The starting design is a nanobody that sits against a largely helical face of its target, a bacterial Schlafen AlbA-2 domain-containing protein.

Target sequence: MKDEYELYLQNSDSVTVSEMKLKDLKNLIATGESSFLEFKHKVASPEKIAKEMVAFANTNGGRILIGVDDNGDIVGIESYYEEEFWLRQAAEDVCVPALNINIEMVHAGKKDVMIVEIPESENKPIAVKGDSKRSVYIRQNDENIIATDDRVEILKNKTSATGVTFEYGEREQQLFRFLNEYGDITIERFSIISNITTYRAERILVDMASAGVLDTYEQKGVVHYTFSHKNS

Starting nanobody: DVQLVESGGGLVQAGGSLRLSCAASGFTFSSYAMYWGRQAPGKGREWVSGITRKSSYIAYASSVKGRFTISRDNAKNTLYLQMNNLKPEDTALYYCARPGDDYDSGEHYWGQGTQVTVSS

All structures and binding effects here are computed, not measured. Numbering runs sequentially along each chain, not by an antibody scheme.

The binder's Ala33, Trp47, Thr52 and Tyr57 surround target Phe85, while its Tyr35 and Pro99 rest on target Trp86. Acidic target residues, including Glu82 and Asp93, border this aromatic pair. Each step alters the template, meaning the best binder so far, which stays in use until a variant beats it.

## Step 1: positions 50, 99, 100

Methionine in place of both Gly50 and Gly100, with tryptophan in place of Pro99, is predicted to be very harmful. The glycines only graze target Phe85 and Ser45, and the variant cannot be placed reliably. There may be no room for so much added bulk.

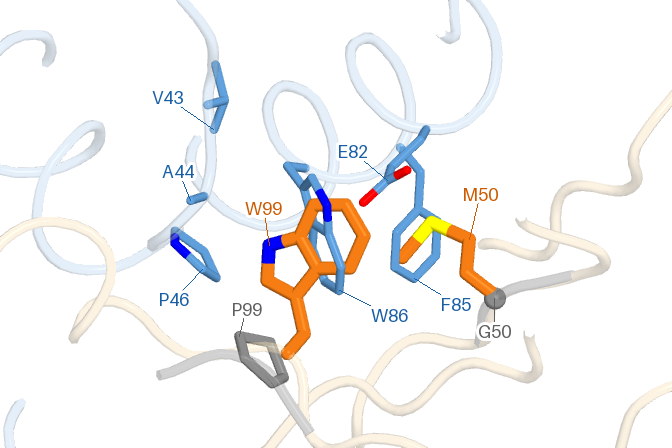
Trp99 and Met50 overlaid on the template's pose near target Phe85 and Trp86, with old side chains gray, new ones orange and target residues blue. Each close-up shows one of several predicted models, with close polar atoms joined by dashes; some don't hold up in repeat predictions, and the text doesn't count them.

## Step 2: positions 57, 100, 108

With glutamate in place of Tyr57, alanine in place of Gly100 and phenylalanine in place of His108, predicted affinity is much lower. No dependable pose emerges. Losing the ring that lies against target Phe85 and Arg88 may contribute.

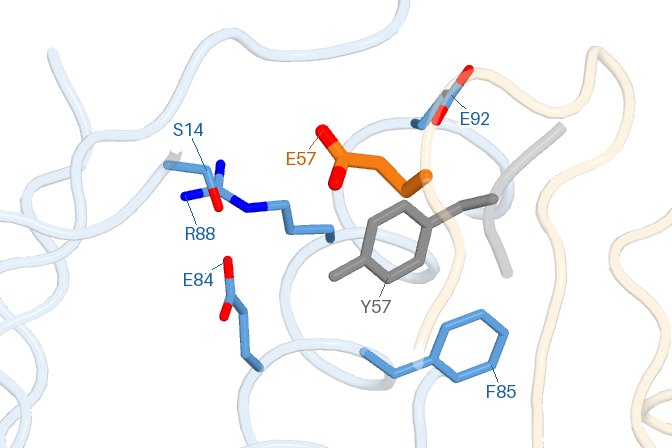
Glutamate in place of Tyr57, near target Glu84, Phe85 and Arg88.

## Step 3: positions 52, 57, 101

Lysine in place of Thr52, aspartate in place of Tyr57 and leucine in place of Asp101 come out behind in the prediction. The pose is uncertain, but two neighbors of target Phe85 become charged, which probably suits its nonpolar ring poorly.

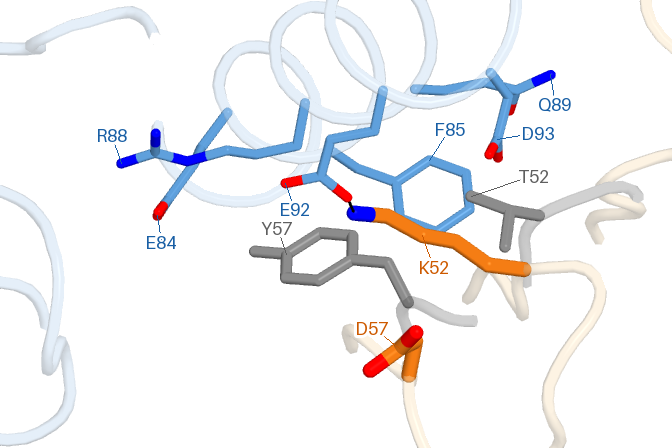
New Lys52 and Asp57 near target Phe85 and Gln89.

## Step 4: positions 34, 52, 56

Phenylalanine in place of Met34, aspartate in place of Thr52 and proline in place of Ser56 are strongly disfavored by the calculation. The new contacts are unresolved. Thr52 touches target Phe85 and Gln89, and an acid there might be repelled by target Asp93.

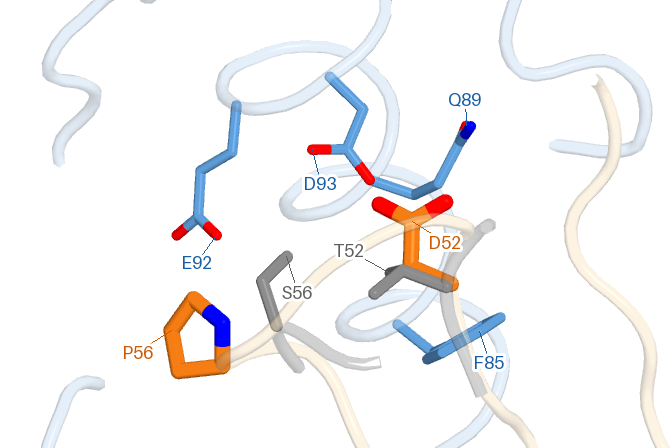
New Asp52 and Pro56 overlaid on the template's pose near target Glu92 and Asp93.

## Step 5: positions 51, 53, 108

With asparagine in place of Ile51, histidine in place of Arg53 and isoleucine in place of His108, predicted affinity decreases. No clear pose explains why, though removing a positive charge beside target Asp93 could matter.

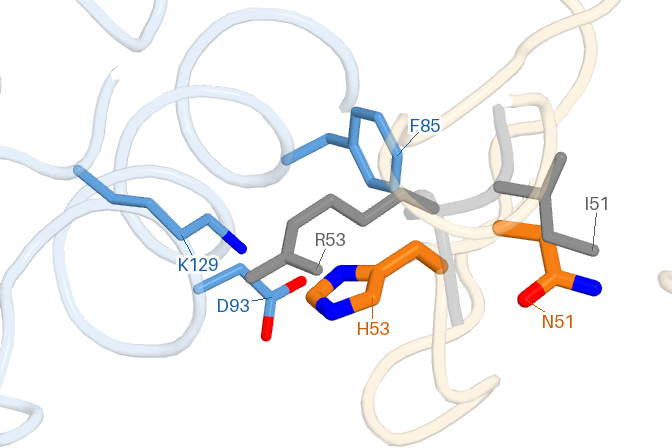
New His53 and Asn51 with target Phe85, Asp93 and Lys129.

## Step 6: positions 33, 59

Glutamate in place of Ala33 and aspartate in place of Ala59 come out far behind in the prediction. Both alanines lie by target Phe85, where carboxylates would plausibly be costly to bury. The variant finds no convincing placement.

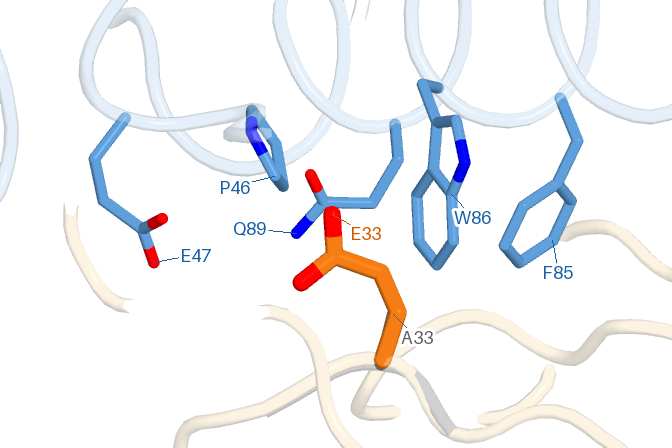
New Glu33 overlaid on the template's pose near target Phe85 and Gln89.

## Step 7: positions 57, 101

With phenylalanine in place of Tyr57 and arginine in place of Asp101, predicted affinity is much higher. The CDR2 ring keeps target Phe85 and Arg88 and adds Glu84. In CDR3, an aspartate with no steady partner becomes an arginine forming salt bridges to target Glu47 and Asp131. Packing and charge matching may both help, and both substitutions enter the template.

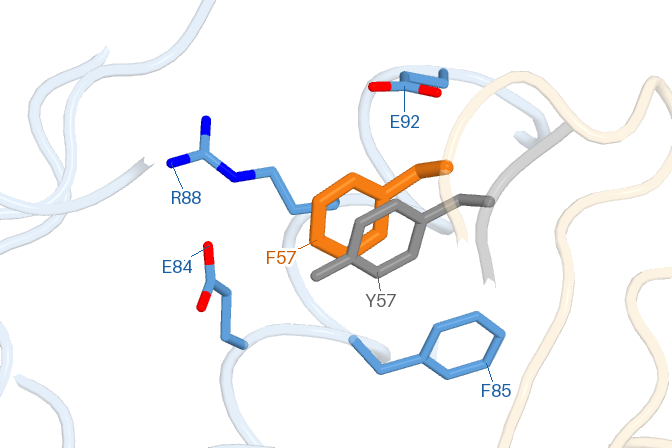
Phenylalanine in place of Tyr57, beside target Glu84, Phe85 and Arg88.

## Step 8: positions 57, 101

Proline in place of Phe57 and aspartate in place of Arg101 are predicted to be very harmful. The pose becomes unreliable, probably because the packing ring and the salt-bridging charge disappear together.

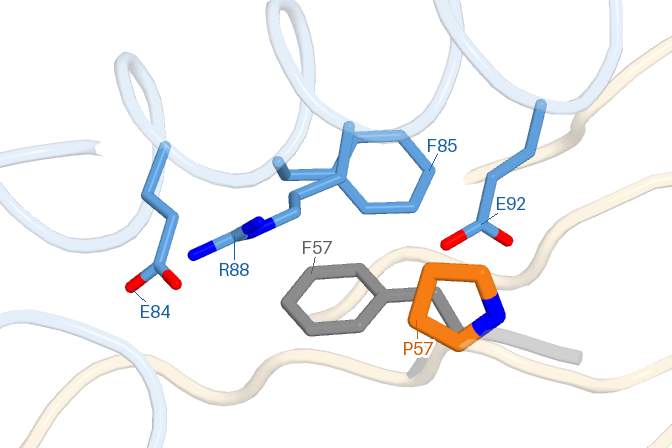
New Pro57 overlaid on the template's pose near target Phe85 and Arg88.

## Step 9: positions 33, 99

Tyrosine in place of Ala33 and tryptophan in place of Pro99 are heavily disfavored by the calculation. Compact residues touching target Gln89 and Trp86 give way to large rings. Crowding is plausible, though no trustworthy pose confirms it.

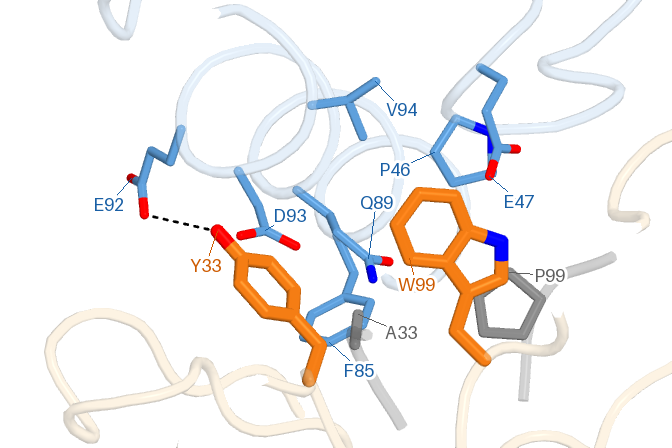
New Tyr33 and Trp99 near target Pro46, Gln89 and Asp93.

## Step 10: positions 35, 102

Valine in place of Tyr35 and tyrosine in place of Asp102 are predicted to be harmless but bring no gain. Val35 still touches target Trp86. Position 102 trades contacts with target Glu47, Lys48 and Lys51, the last a salt bridge, for packing against Ser45. New contacts from the binder's Arg101 and Tyr103 may compensate. The template stays.

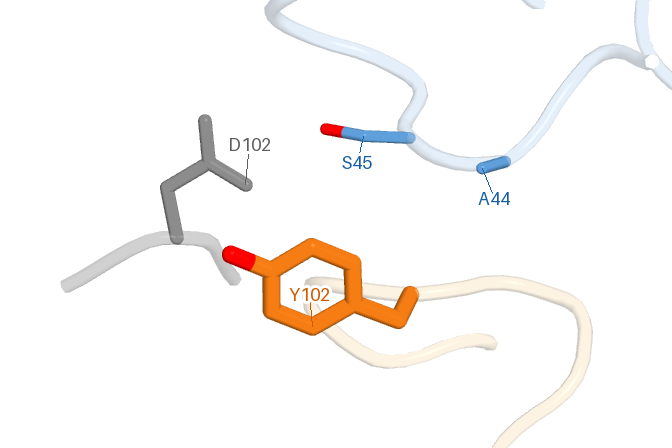
Tyrosine in place of Asp102 near target Ala44 and Ser45, with the template overlaid on the new pose.

## Step 11: positions 32, 53, 57

With asparagine in place of Tyr32, histidine in place of Arg53 and glutamine in place of Phe57, predicted affinity is lower. Position 32 loses its hydrogen bond to target Asp131, 53 its salt bridge to target Asp93, and 57 its hold on target Glu84 and Phe85. A hydrogen bond from Gln57 to target Glu92 apparently cannot repay this.

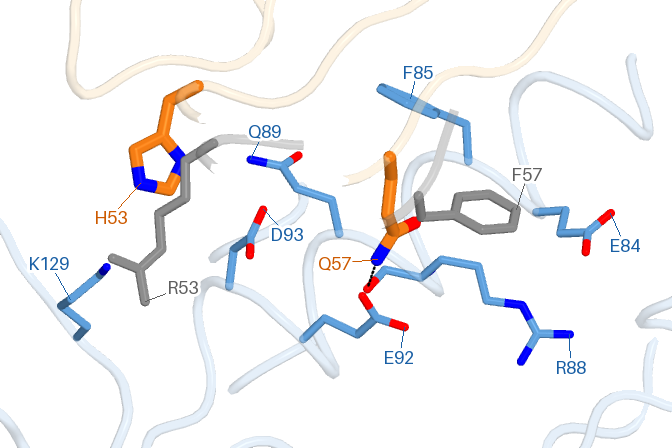
New Gln57 and His53 near target Phe85, Glu92 and Asp93.

## Step 12: positions 31, 33, 99

Aspartate in place of Ser31, serine in place of Ala33 and tyrosine in place of Pro99 are predicted to be helpful. In CDR1, Asp31 gains a backbone hydrogen bond with target Lys129, and Ser33 hydrogen-bonds to target Asp93. Tyr99 leaves target Trp86 to lie along Pro46, Glu47, Gln89, Asp93 and Val94 and hydrogen-bond to Lys129. These polar groups seem to suit the charged rim, and all three join the template.

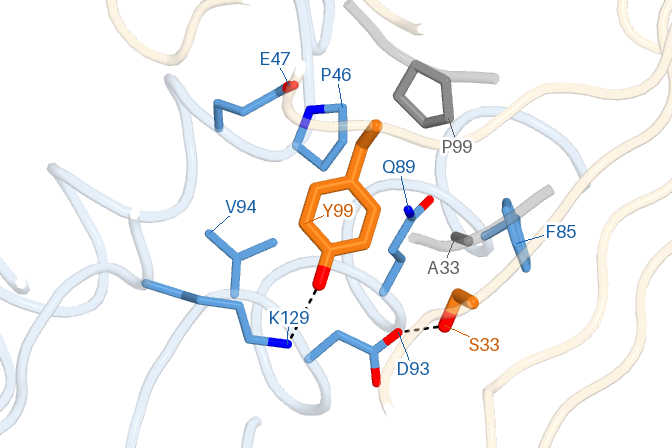
New Tyr99 and Ser33 near target Gln89, Asp93 and Lys129.

## Step 13: positions 59, 99

With valine in place of Ala59 and tryptophan in place of Tyr99, predicted affinity decreases sharply. Val59 gains packing against target Tyr81 and Phe85, but the binder shifts, and its positions 31, 32 and 99 all lose target Lys129. Tryptophan, now against target Ser45, Pro46 and Trp86, may be too broad for the tyrosine's niche.

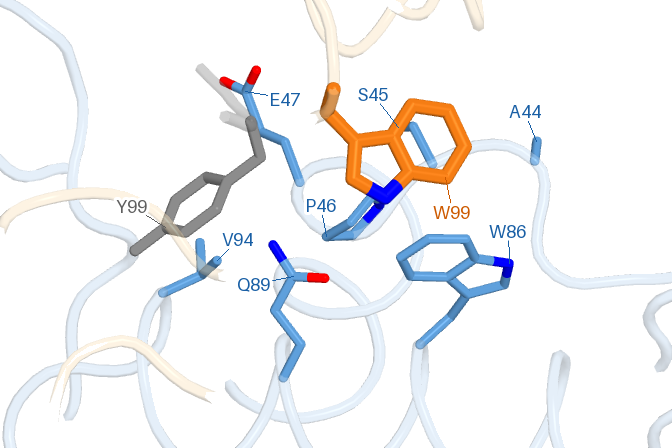
Tryptophan in place of Tyr99, near target Pro46 and Trp86.

## Step 14: positions 51, 56, 103

Tryptophan in place of Ile51, asparagine in place of Ser56 and histidine in place of Tyr103 come out far behind in the prediction. Position 56 loses its hydrogen bond to target Glu92, and 103 its packing against target Glu47, Lys129 and Gly130. Trp51 only skims target Phe85, and its bulk might contribute to the accompanying shift in pose.

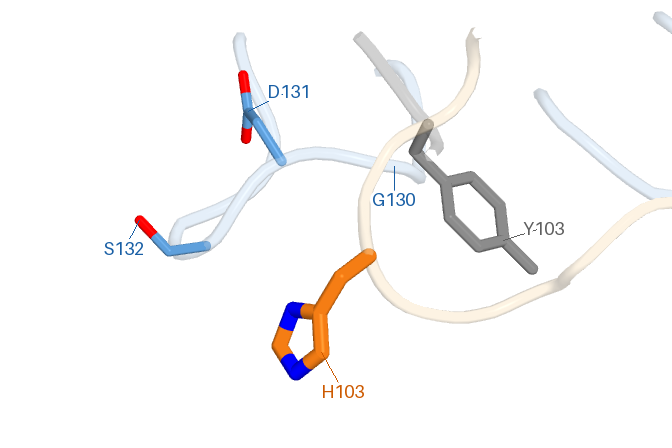
New His103 near target Gly130 and Asp131, with the template overlaid on the new pose.

## Step 15: positions 33, 57, 99

Alanine in place of Ser33, valine in place of Phe57 and histidine in place of Tyr99 leave predicted affinity much lower. Ala33 loses the hydrogen bonds to target Asp93, Val57 retains only target Arg88, and His99 gives up target Lys129, resting on Pro46 and Trp86. These losses probably add up.

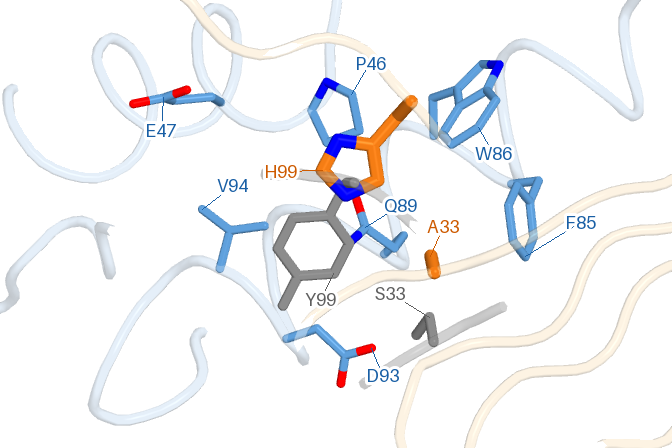
New His99 and Ala33 near target Pro46, Trp86 and Asp93.

## Step 16: positions 99, 102, 103

Proline in place of Tyr99, asparagine in place of Asp102 and serine in place of Tyr103 are favored by the calculation. Pro99 returns to target Trp86, and the binder's Tyr32 and Ser33 gain hydrogen bonds to target Asp131 and Gln89. Much tyrosine packing is lost, so contacts alone do not explain the gain; removing a negative charge near target Glu47 may help. This variant becomes the template.

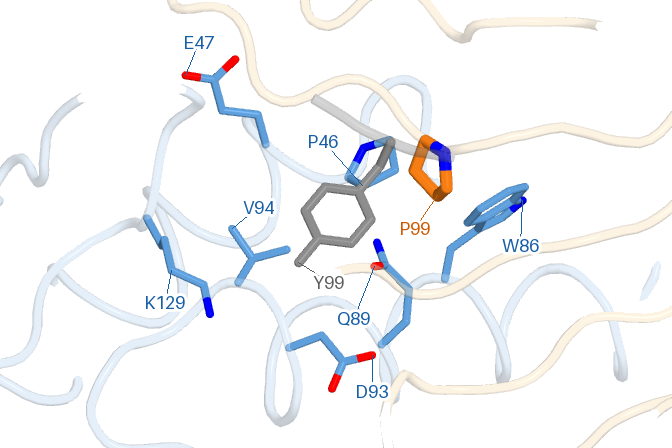
Proline in place of Tyr99, with target Trp86, Gln89 and Lys129.

## Step 17: positions 50, 103

Arginine in place of Gly50 and histidine in place of Ser103 are predicted to be very harmful. Both old residues make only glancing contact, and the variant has no settled pose. As in step 1, a long side chain at 50 may crowd target Phe85.

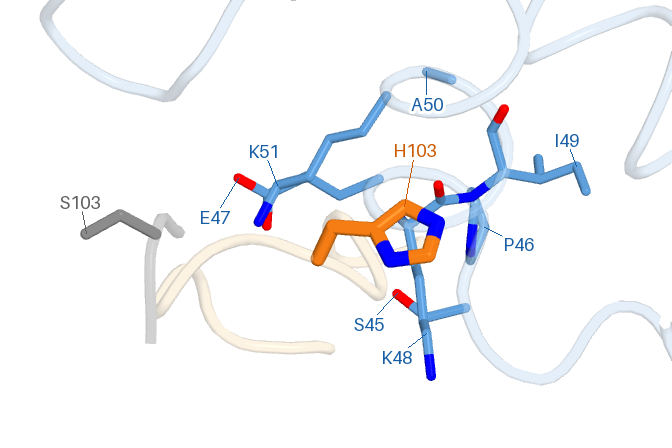
New His103 overlaid on the template's pose near target Glu47 and Lys51.

## The resulting design

The best design comes from step 16, with much higher predicted affinity than the start and a confidently modelled interface. It carries the new residues Asp31, Ser33, Phe57, Arg101, Asn102 and Ser103.

Final sequence: DVQLVESGGGLVQAGGSLRLSCAASGFTFSDYSMYWGRQAPGKGREWVSGITRKSSFIAYASSVKGRFTISRDNAKNTLYLQMNNLKPEDTALYYCARPGRNSDSGEHYWGQGTQVTVSS

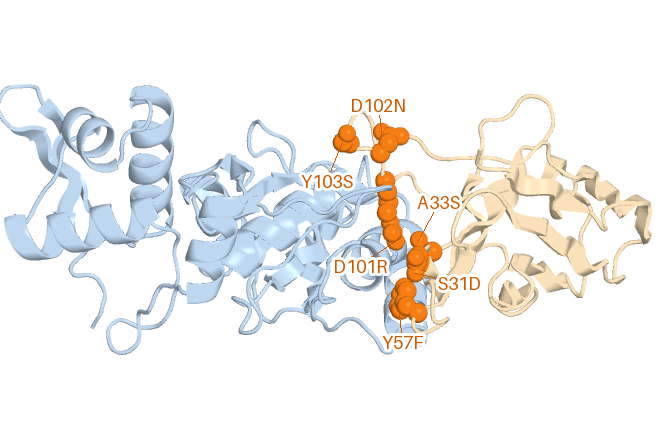
The final complex, with the target pale blue, the binder pale orange and side chains that differ from the start as orange spheres.

The predictions favor a binder that covers target Tyr81, Phe85 and Trp86 with rings: Tyr35, Trp47, Phe57, Pro99 and His108. Around this core they favor hydrogen bonds from the binder's hydroxyl-bearing Tyr32, Ser33 and Ser56 to target Asp131, Gln89 and Glu92, respectively. Arginines appear to suit the acidic rim. The binder's Arg53 and Arg98 pair with target Asp93 and Asp131, while its Arg101 ends up hydrogen-bonded to the backbone of target Asp93.

Because substitutions always come in groups, rules for single positions remain inferences. The predictions favor keeping binder positions 33 and 50 small, 57 aromatic, and 99 proline or tyrosine. They disfavor tryptophan at 99 and charged side chains at 33, 52, 57 or 59, beside the target's Phe85.